User: The target is the fibronectin type-III domain of human tripartite motif-containing protein 42, and the binder is a nanobody.

Target sequence: TPGPIVIYQTLVYPRAAKVYWTCPAEDVDSFEMEFYEVITSPPNNVQMELCGQIRDIMQQNLELHNLTPNTEYVFKVRAINDNGPGQWSDICKVVTPDG

Starting nanobody: QVQLVESGGGLVQAGGSLRLSCAASGITSDNFNMGWYRQAPGKERELVAGIGSILGITYYADSVKGRFTISRDNAKNTVYLQMNSLKPEDTAVYYCAADDYNRPGKTYWGQGTQVTVSS

A model of the two together, with the target as the first chain:
């Protein structure tokens, strides 16, 4: 399986985010991303709601549109090859600014 | 029973436009991530564009960004791919897919529609 990857840059806008990541040294067929909205509710409950599970990504970045301003999102990405999926990256957190 | 039916493929000259449709039955679009994928001969299937369930978050492969637009009509349970400024490298079989957020790992695929872009 491929080695782990690192998300190394984000560009964050009120309704969009672009996420960039590294490529492992092994042969990589594609990448997969999961991303979540972080929801905080009283009295201090923090939960993550899955917003997307995106597969067959053939590039080392992806831009997401129609995000909600002033909202926290988390992302993780992994590489996939003939031997199956590698380890997920560390979670990357972003907060969209006010719109 | 879930069915996805693609339409709108065909032969078009470079620079032209096509609009693909994916009519879904047996699902509601609010609980599914819908997307378009393509596979050219001798190549692996790749993401083209996707649209999330409730929030409508969209994403695109770099190769099509600015030329293709994904959209959804929830009343018709249909997802569209507007393809503009087509290039010969866009030639592929295009597949519609639906991922059920309530049943992780369950993906439904259409049978595909051929898009051929001549120079």
């Amino acid at each position: 399986t491929p080695g782990p990857i690192v998300i190394y840059q984000t560009l964050v806008y009120p309704r969009a985010a672009k996420v960039y990541w590294t490529c492992p040294a092994e042969d990589v067929d594609s990448f997969e991303m999961e991303f979540y909205e972080v929801i905080t509710s009283p009295p201090n409950n923090v939960q993550m709601e899955l917003c997307g599970q995106i597969r067959d990504i053939m590039q080392q970045n992806l831009e997401l549109h129609n995000l909600t301003p002033n909202t926290e999102y988390v992302f993780k990405v992994r590489a996939i090859n003939d031997n199956g999926p590698g380890q997920w990256s560390d979670i990357c957190k972003v907060v969209t600014p006010d719109g | 029973q879930v069915q996805l039916v693609e339409s709108g493929g065909g032969l078009v000259q470079a620079g032209g436009s096509l609009r693909l449709s994916c009519a879904a039955s047996g699902i509601t679009s609010d609980n599914f991530n819908m997307g378009w994928y393509r596979q050219a001969p001798g190549k692996e299937r790749e993401l083209v564009a996707g649209i999330g369930s409730i929030l409508g978050i969209t994403y695109y492969a770099d190769s099509v960004k600015g030329r293709f637009t994904i959209s959804r009509d929830n009343a018709k349970n249909t997802v569209y791919l507007q393809m503009n400024s087509l290039k010969p490298e866009d030639t592929a079989v295009y597949y519609c897919a639906a991922d059920d957020y309530n049943r992780p790992g369950k993906t439904y695929w259409g049978q595909g529609t051929q898009v051929t872009v001549s120079s």

How does this design sit on the target?

Reply: It uses both its CDR loops and its framework. With each chain numbered sequentially, CDR2 residues I57 and Y59 cover a hydrophobic patch formed by target F35, C51, I54, L62, L64 and L67. In CDR3, D99 forms a salt bridge with target R55, while framework R45 and K65 pair with target D56 and E63. All structures and binding changes described here are computed predictions rather than measurements.

User: The starting design is our template until a variant beats it. What happens in the first round, with D99->V and Y101->R?

Reply: Binder D99 pairs with target R55, while Y101 rests on target C51 and G52 and hydrogen-bonds to the C51 backbone. Predicted binding is much weaker, and no reliable pose emerges. Losing the salt bridge while adding positive charge may be responsible, though the edits are not separated here.

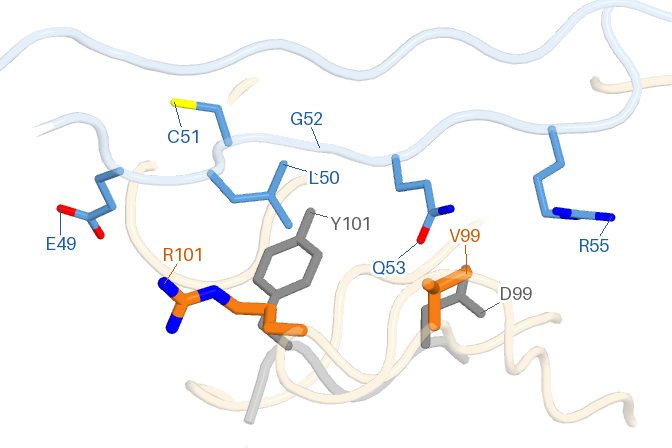
Binder D99->V and Y101->R near target C51, G52 and R55, with old side chains gray, new ones orange and target residues blue. Throughout, dashed lines are the polar contacts of just the one model drawn; the text goes by what most predictions agree on, which may be fewer bonds.

User: What about D99->H alone?

Reply: This replaces only the acidic partner of target R55. Predicted affinity decreases sharply, and the nanobody cannot be placed with confidence. Histidine is mostly neutral, so it probably cannot stand in for a carboxylate beside arginine.

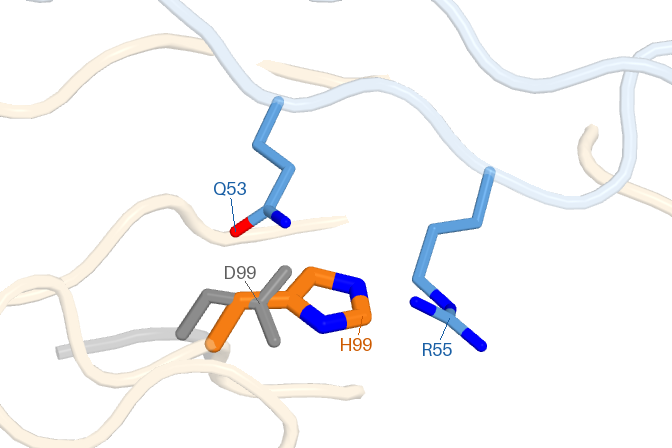
Binder D99->H beside target Q53 and R55.

User: How does Y59->V fare in CDR2?

Reply: The tyrosine lies across target I54, L62 and L64. The predicted effect is strongly negative, with no dependable pose. A short, branched valine likely cannot cover this patch as a broad ring does.

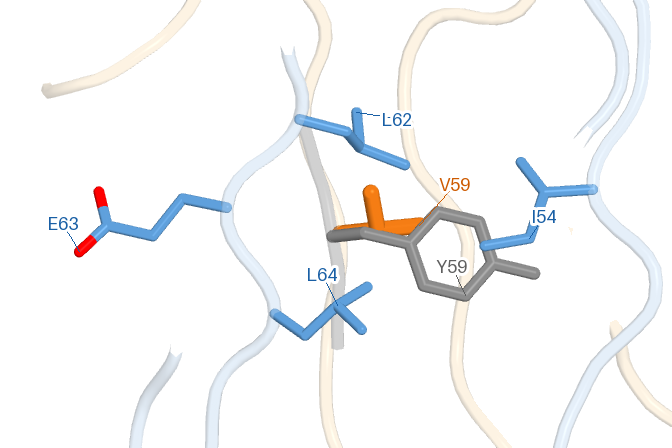
Binder Y59->V, overlaid on the template's pose, with target I54, L62 and L64.

User: And I57->L?

Reply: Binder I57 nestles against target F35, C51 and L67. Predicted binding is weaker with leucine, and its placement is uncertain. Size and hydrophobicity hardly change, which suggests that the position of the side chain's branch matters here.

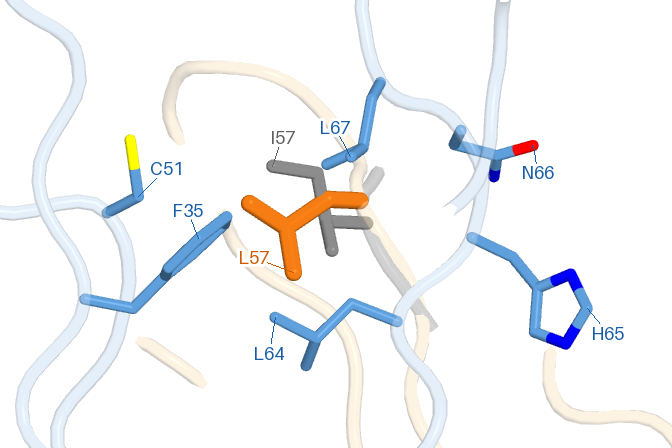
Binder I57->L among target F35, C51 and L67.

User: What does L55->E do?

Reply: Binder L55 only grazes target E37, C51 and N66. The modelled interface deteriorates severely, leaving no trustworthy pose. One plausible cause is repulsion between the new glutamate and target E37.

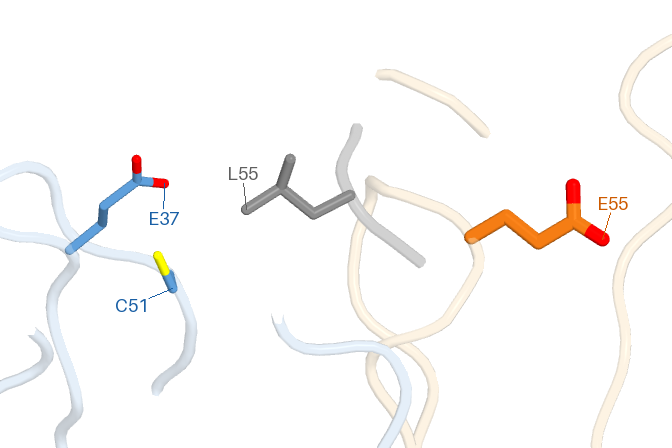
Binder L55->E, overlaid on the template's pose, near target E37 and C51.

User: What about L55->N together with Y101->F?

Reply: Binder L55 makes those same light contacts, and Y101 both leans on target C51 and G52 and bonds to the C51 backbone. Predicted affinity increases greatly, and this variant becomes the template. N55 just brushes target E37 and N66, while F101 loses the hydrogen bond but extends its packing to target L50. A neutral amide may suit the polar rim, and phenylalanine the nonpolar surface, but neither edit can be credited alone.

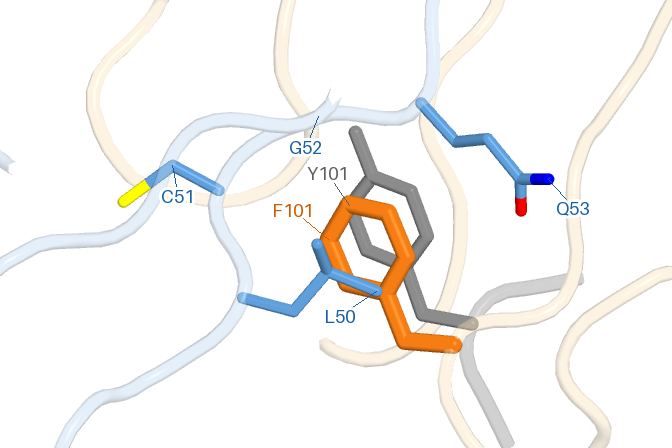
Binder Y101->F beside target L50, C51 and G52.

User: On that template, what follows from F101->I?

Reply: The ring sits against target L50, C51 and G52. Predicted binding is stronger with isoleucine, so I101 is carried forward. It only skims target L50, and binder E44 no longer rests on target D29. These reduced contacts do not explain the gain.

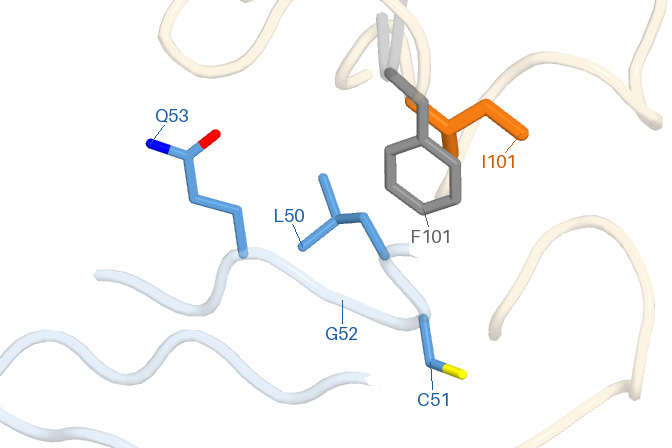
Binder F101->I near target L50, C51 and G52.

User: How does a round combining G52->I and Y59->L go?

Reply: Binder G52 has no consistent target contact, whereas Y59 covers target I54, L62 and L64. The predicted effect is negative, and the template stays. I52 reaches target F35 and L59 keeps the tyrosine's partners, but binder I57 loses touch with target C51. Leucine may cover the patch less well, or I52 may crowd its neighbour.

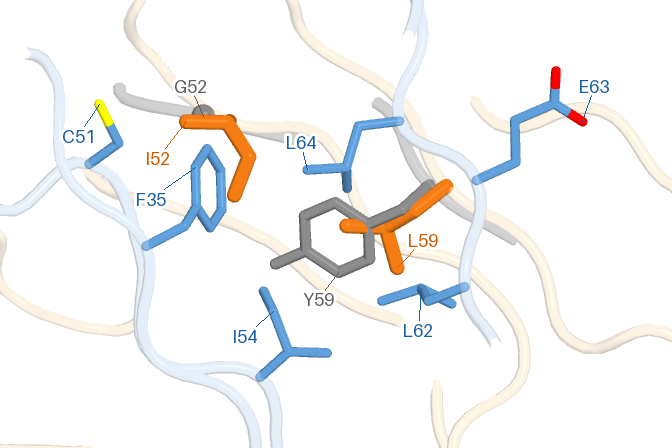
Binder G52->I and Y59->L with target F35, C51, I54, L62 and L64.

User: And T107->D in CDR3?

Reply: The threonine hydrogen-bonds to target R55 and lies against it. Predicted affinity is essentially unchanged, so the edit is not kept. Aspartate stays against R55 and forms a salt bridge. Since binder D99 already pairs with that arginine, another acid may add little over the hydrogen bond it replaces.

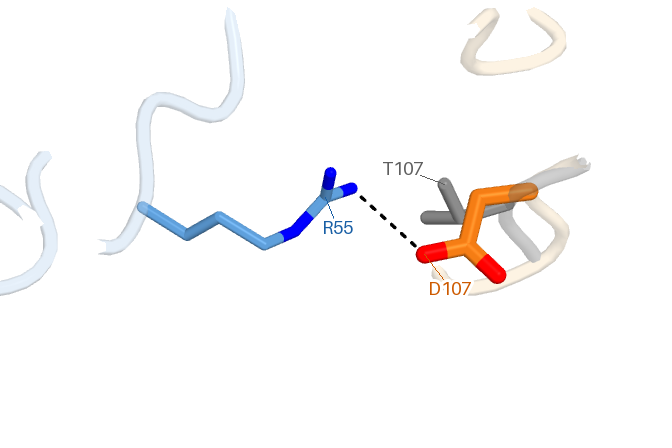
Binder T107->D beside target R55.

User: What happens with I57->P?

Reply: This is the isoleucine touching target F35, C51 and L67. Predicted binding is far weaker, with no settled pose. Proline offers less hydrophobic reach and could distort the backbone where binder G56 and T58 bond to target N66 and H65.

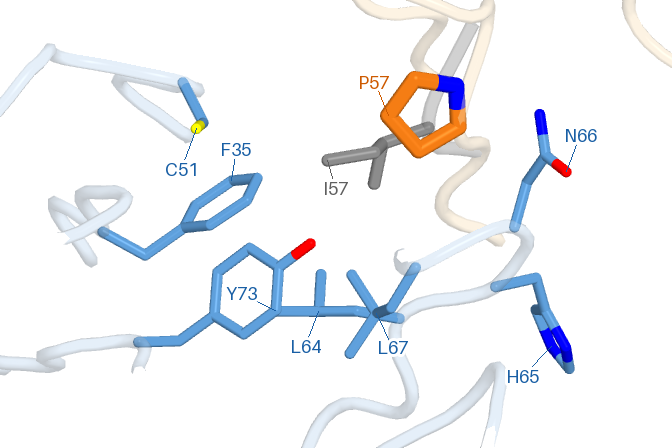
Binder I57->P, overlaid on the template's pose, with target F35, C51 and L67.

User: How about N33->L in CDR1?

Reply: The asparagine hydrogen-bonds to the backbone of target C51. The predicted effect is about neutral, and the template keeps N33. Leucine instead lies along target L50, C51, G52 and Q53, so the added packing seems to roughly offset the lost bond.

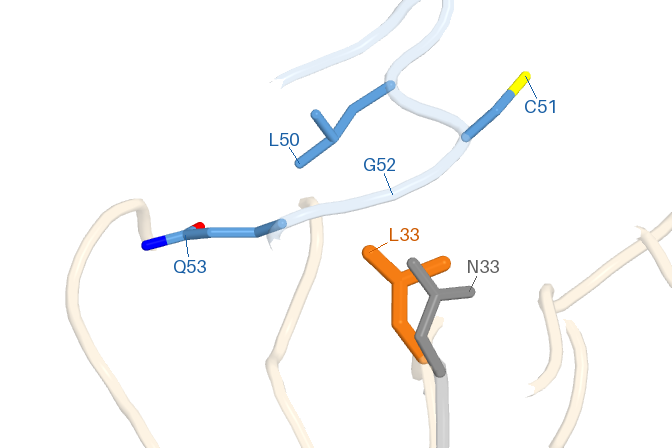
Binder N33->L alongside target L50, C51, G52 and Q53.

User: What does Y59->H give?

Reply: The tyrosine again starts on target I54, L62 and L64. Predicted affinity decreases steeply, and the pose is unresolved. Histidine retains a ring, but a smaller and more polar one, which probably suits these aliphatic side chains poorly.

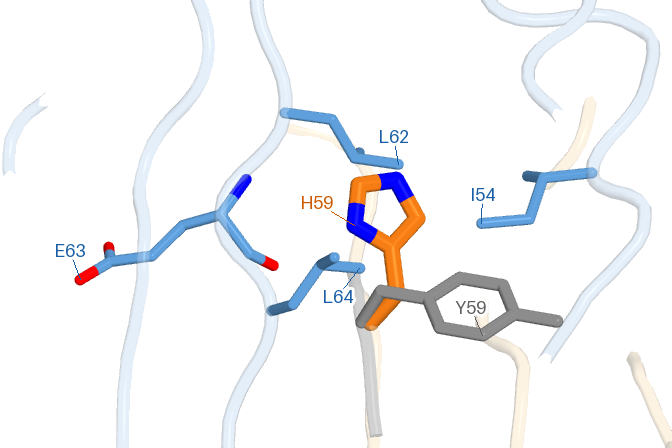
Binder Y59->H, overlaid on the template's pose, facing target I54, L62 and L64.

User: And Y59->S with D99->G?

Reply: Binder Y59 covers the hydrophobic patch and D99 pairs with target R55. The modelled interface deteriorates greatly, with no credible placement. Serine supplies little nonpolar surface and glycine no charge, so both edits may contribute, in keeping with the single edits at these positions.

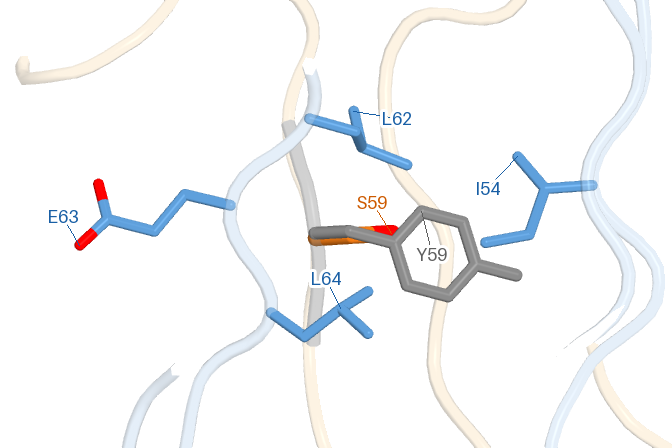
Binder Y59->S, overlaid on the template's pose, near target I54, L62 and L64.

User: What about N55->E with D99->P?

Reply: In the current template, N55 hydrogen-bonds to target E37 and, through its backbone, to target N66; D99 holds target R55. The predicted effect is heavily negative, and the new contacts cannot be read reliably. Glutamate may again repel E37, while proline removes the salt bridge and could bend CDR3. Their shares are unknown.

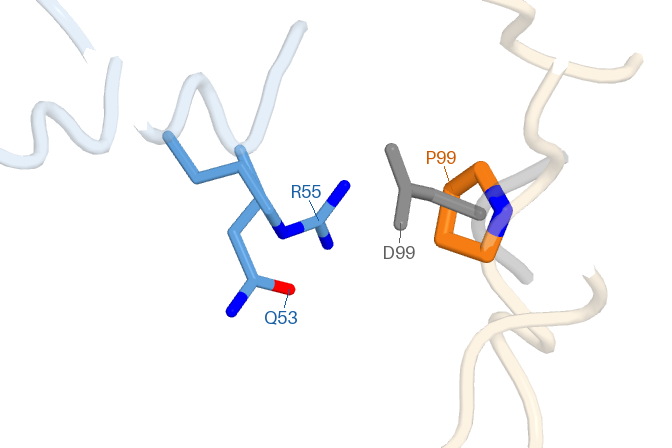
Binder D99->P, overlaid on the template's pose, near target Q53 and R55.

User: How does I57->S turn out?

Reply: The isoleucine meets target F35, C51 and L67. With serine, predicted binding is much weaker and no convincing pose appears. A small polar group likely leaves this surface poorly covered. Taken with leucine and proline, it suggests a need for both hydrophobic bulk and a particular shape.

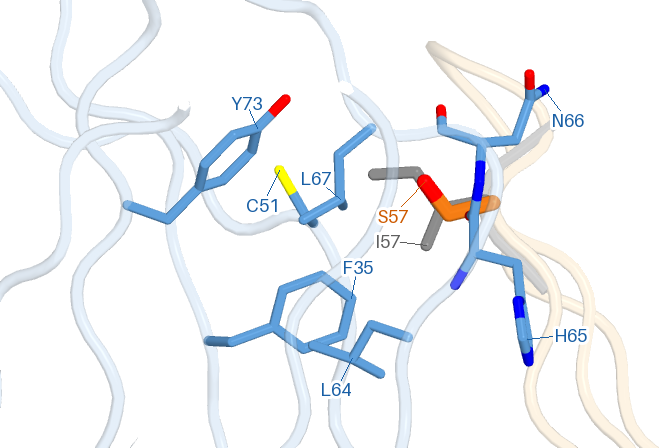
Binder I57->S, overlaid on the template's pose, among target F35, C51 and L67.

User: What comes of G105->L?

Reply: This CDR3 glycine bonds through its backbone to target Q53. Predicted affinity decreases by a wide margin, and the binding geometry is uncertain. There may be no room for leucine, or the loop may need backbone angles that glycine adopts most easily.

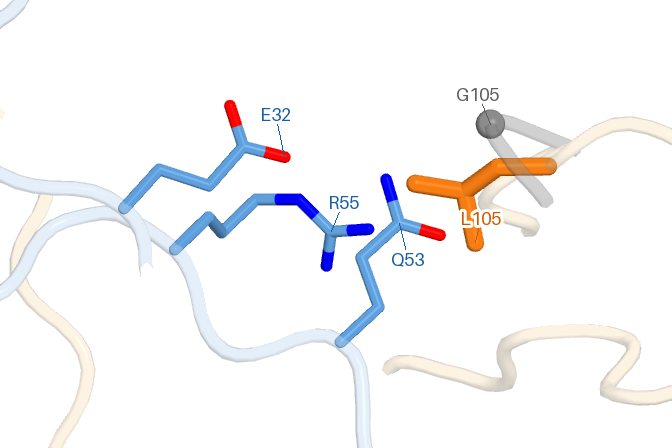
Binder G105->L, overlaid on the template's pose, near target E32, Q53 and R55.

User: And G52->F?

Reply: Binder G52 makes no lasting contact with the target. The modelled interface improves, and F52 joins the template. Its ring touches target F35, C51, G52 and I54. Meanwhile, binder L47 shifts its packing from target I54 to D56, and binder I57 releases target C51.

The ring probably fills unused space over the hydrophobic patch. Isoleucine here reaches only target F35, although its pairing with Y59->L prevents a clean comparison.

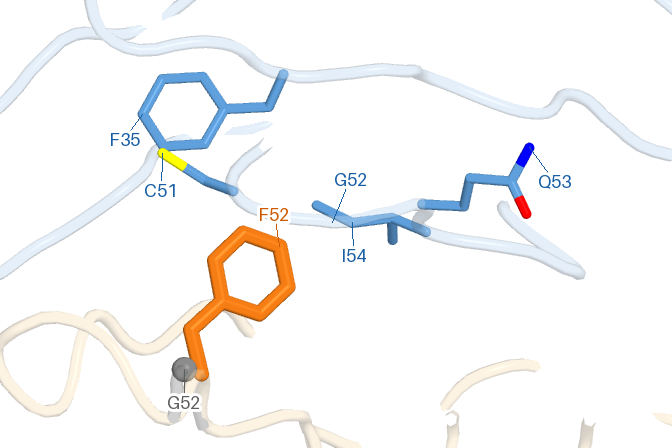
Binder G52->F against target F35, C51, G52 and I54.

User: What happens with T58->A and Y59->V?

Reply: Binder T58 bonds backbone to backbone with target H65, and Y59 rests on target I54, L62 and L64. Predicted binding is far weaker, so neither edit is kept. A58 preserves the backbone bond and V59 touches the same residues, while binder L47 moves back from target D56 to I54. The contacts alone hardly explain so large a loss. Thinner coverage by valine would fit the earlier Y59->V round, but T58->A may contribute too.

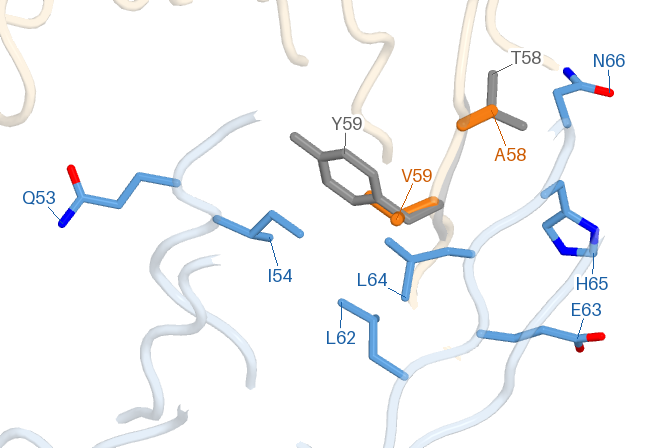
Binder T58->A and Y59->V with target I54, L62, L64 and H65.

User: Which design is best overall?

Reply: It is the one carrying G52->F, L55->N and Y101->I relative to the start. Its predicted binding is much stronger than the starting design's, and its interface is modelled with confidence.

Final nanobody: QVQLVESGGGLVQAGGSLRLSCAASGITSDNFNMGWYRQAPGKERELVAGIFSINGITYYADSVKGRFTISRDNAKNTVYLQMNSLKPEDTAVYYCAADDINRPGKTYWGQGTQVTVSS

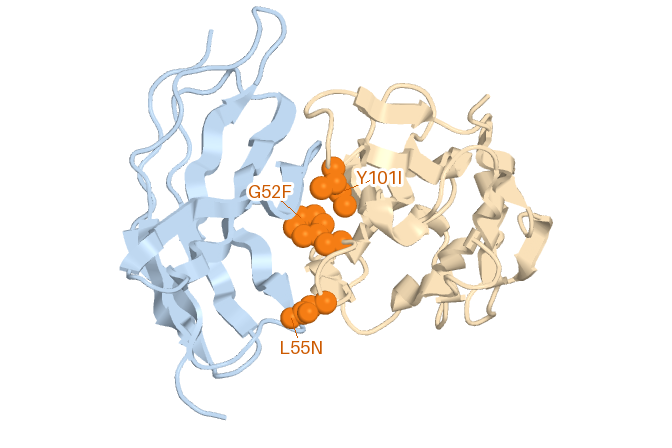
The whole final complex, with the target pale blue, the binder pale orange and side chains that differ from the start as orange spheres.

User: So what does this target want from a binder?

Reply: The predictions favor well-fitted hydrophobic side chains in CDR2: isoleucine at binder position 57 against target F35, L64 and L67, tyrosine at 59 across target I54, L62 and L64, and phenylalanine at 52 over target F35 and C51. They also favor aspartate at binder position 99 opposite target R55, and glycine at 105. Backbone bonds from binder G56 and T58 and salt bridges from framework R45 and K65 persist in the final model, though their importance is not tested directly.

At the rim, the predictions prefer isoleucine to phenylalanine at binder position 101, for unclear reasons, and neutral asparagine at 55 is part of a favorable pair of edits. Binder positions 33 and 107 accept leucine and aspartate, respectively, without a gain, so new contacts need not mean stronger predicted binding.

The predictions argue against putting glutamate near target E37, removing the acid at binder position 99, shrinking Y59, changing the shape or polarity of binder I57, or adding bulk at G105.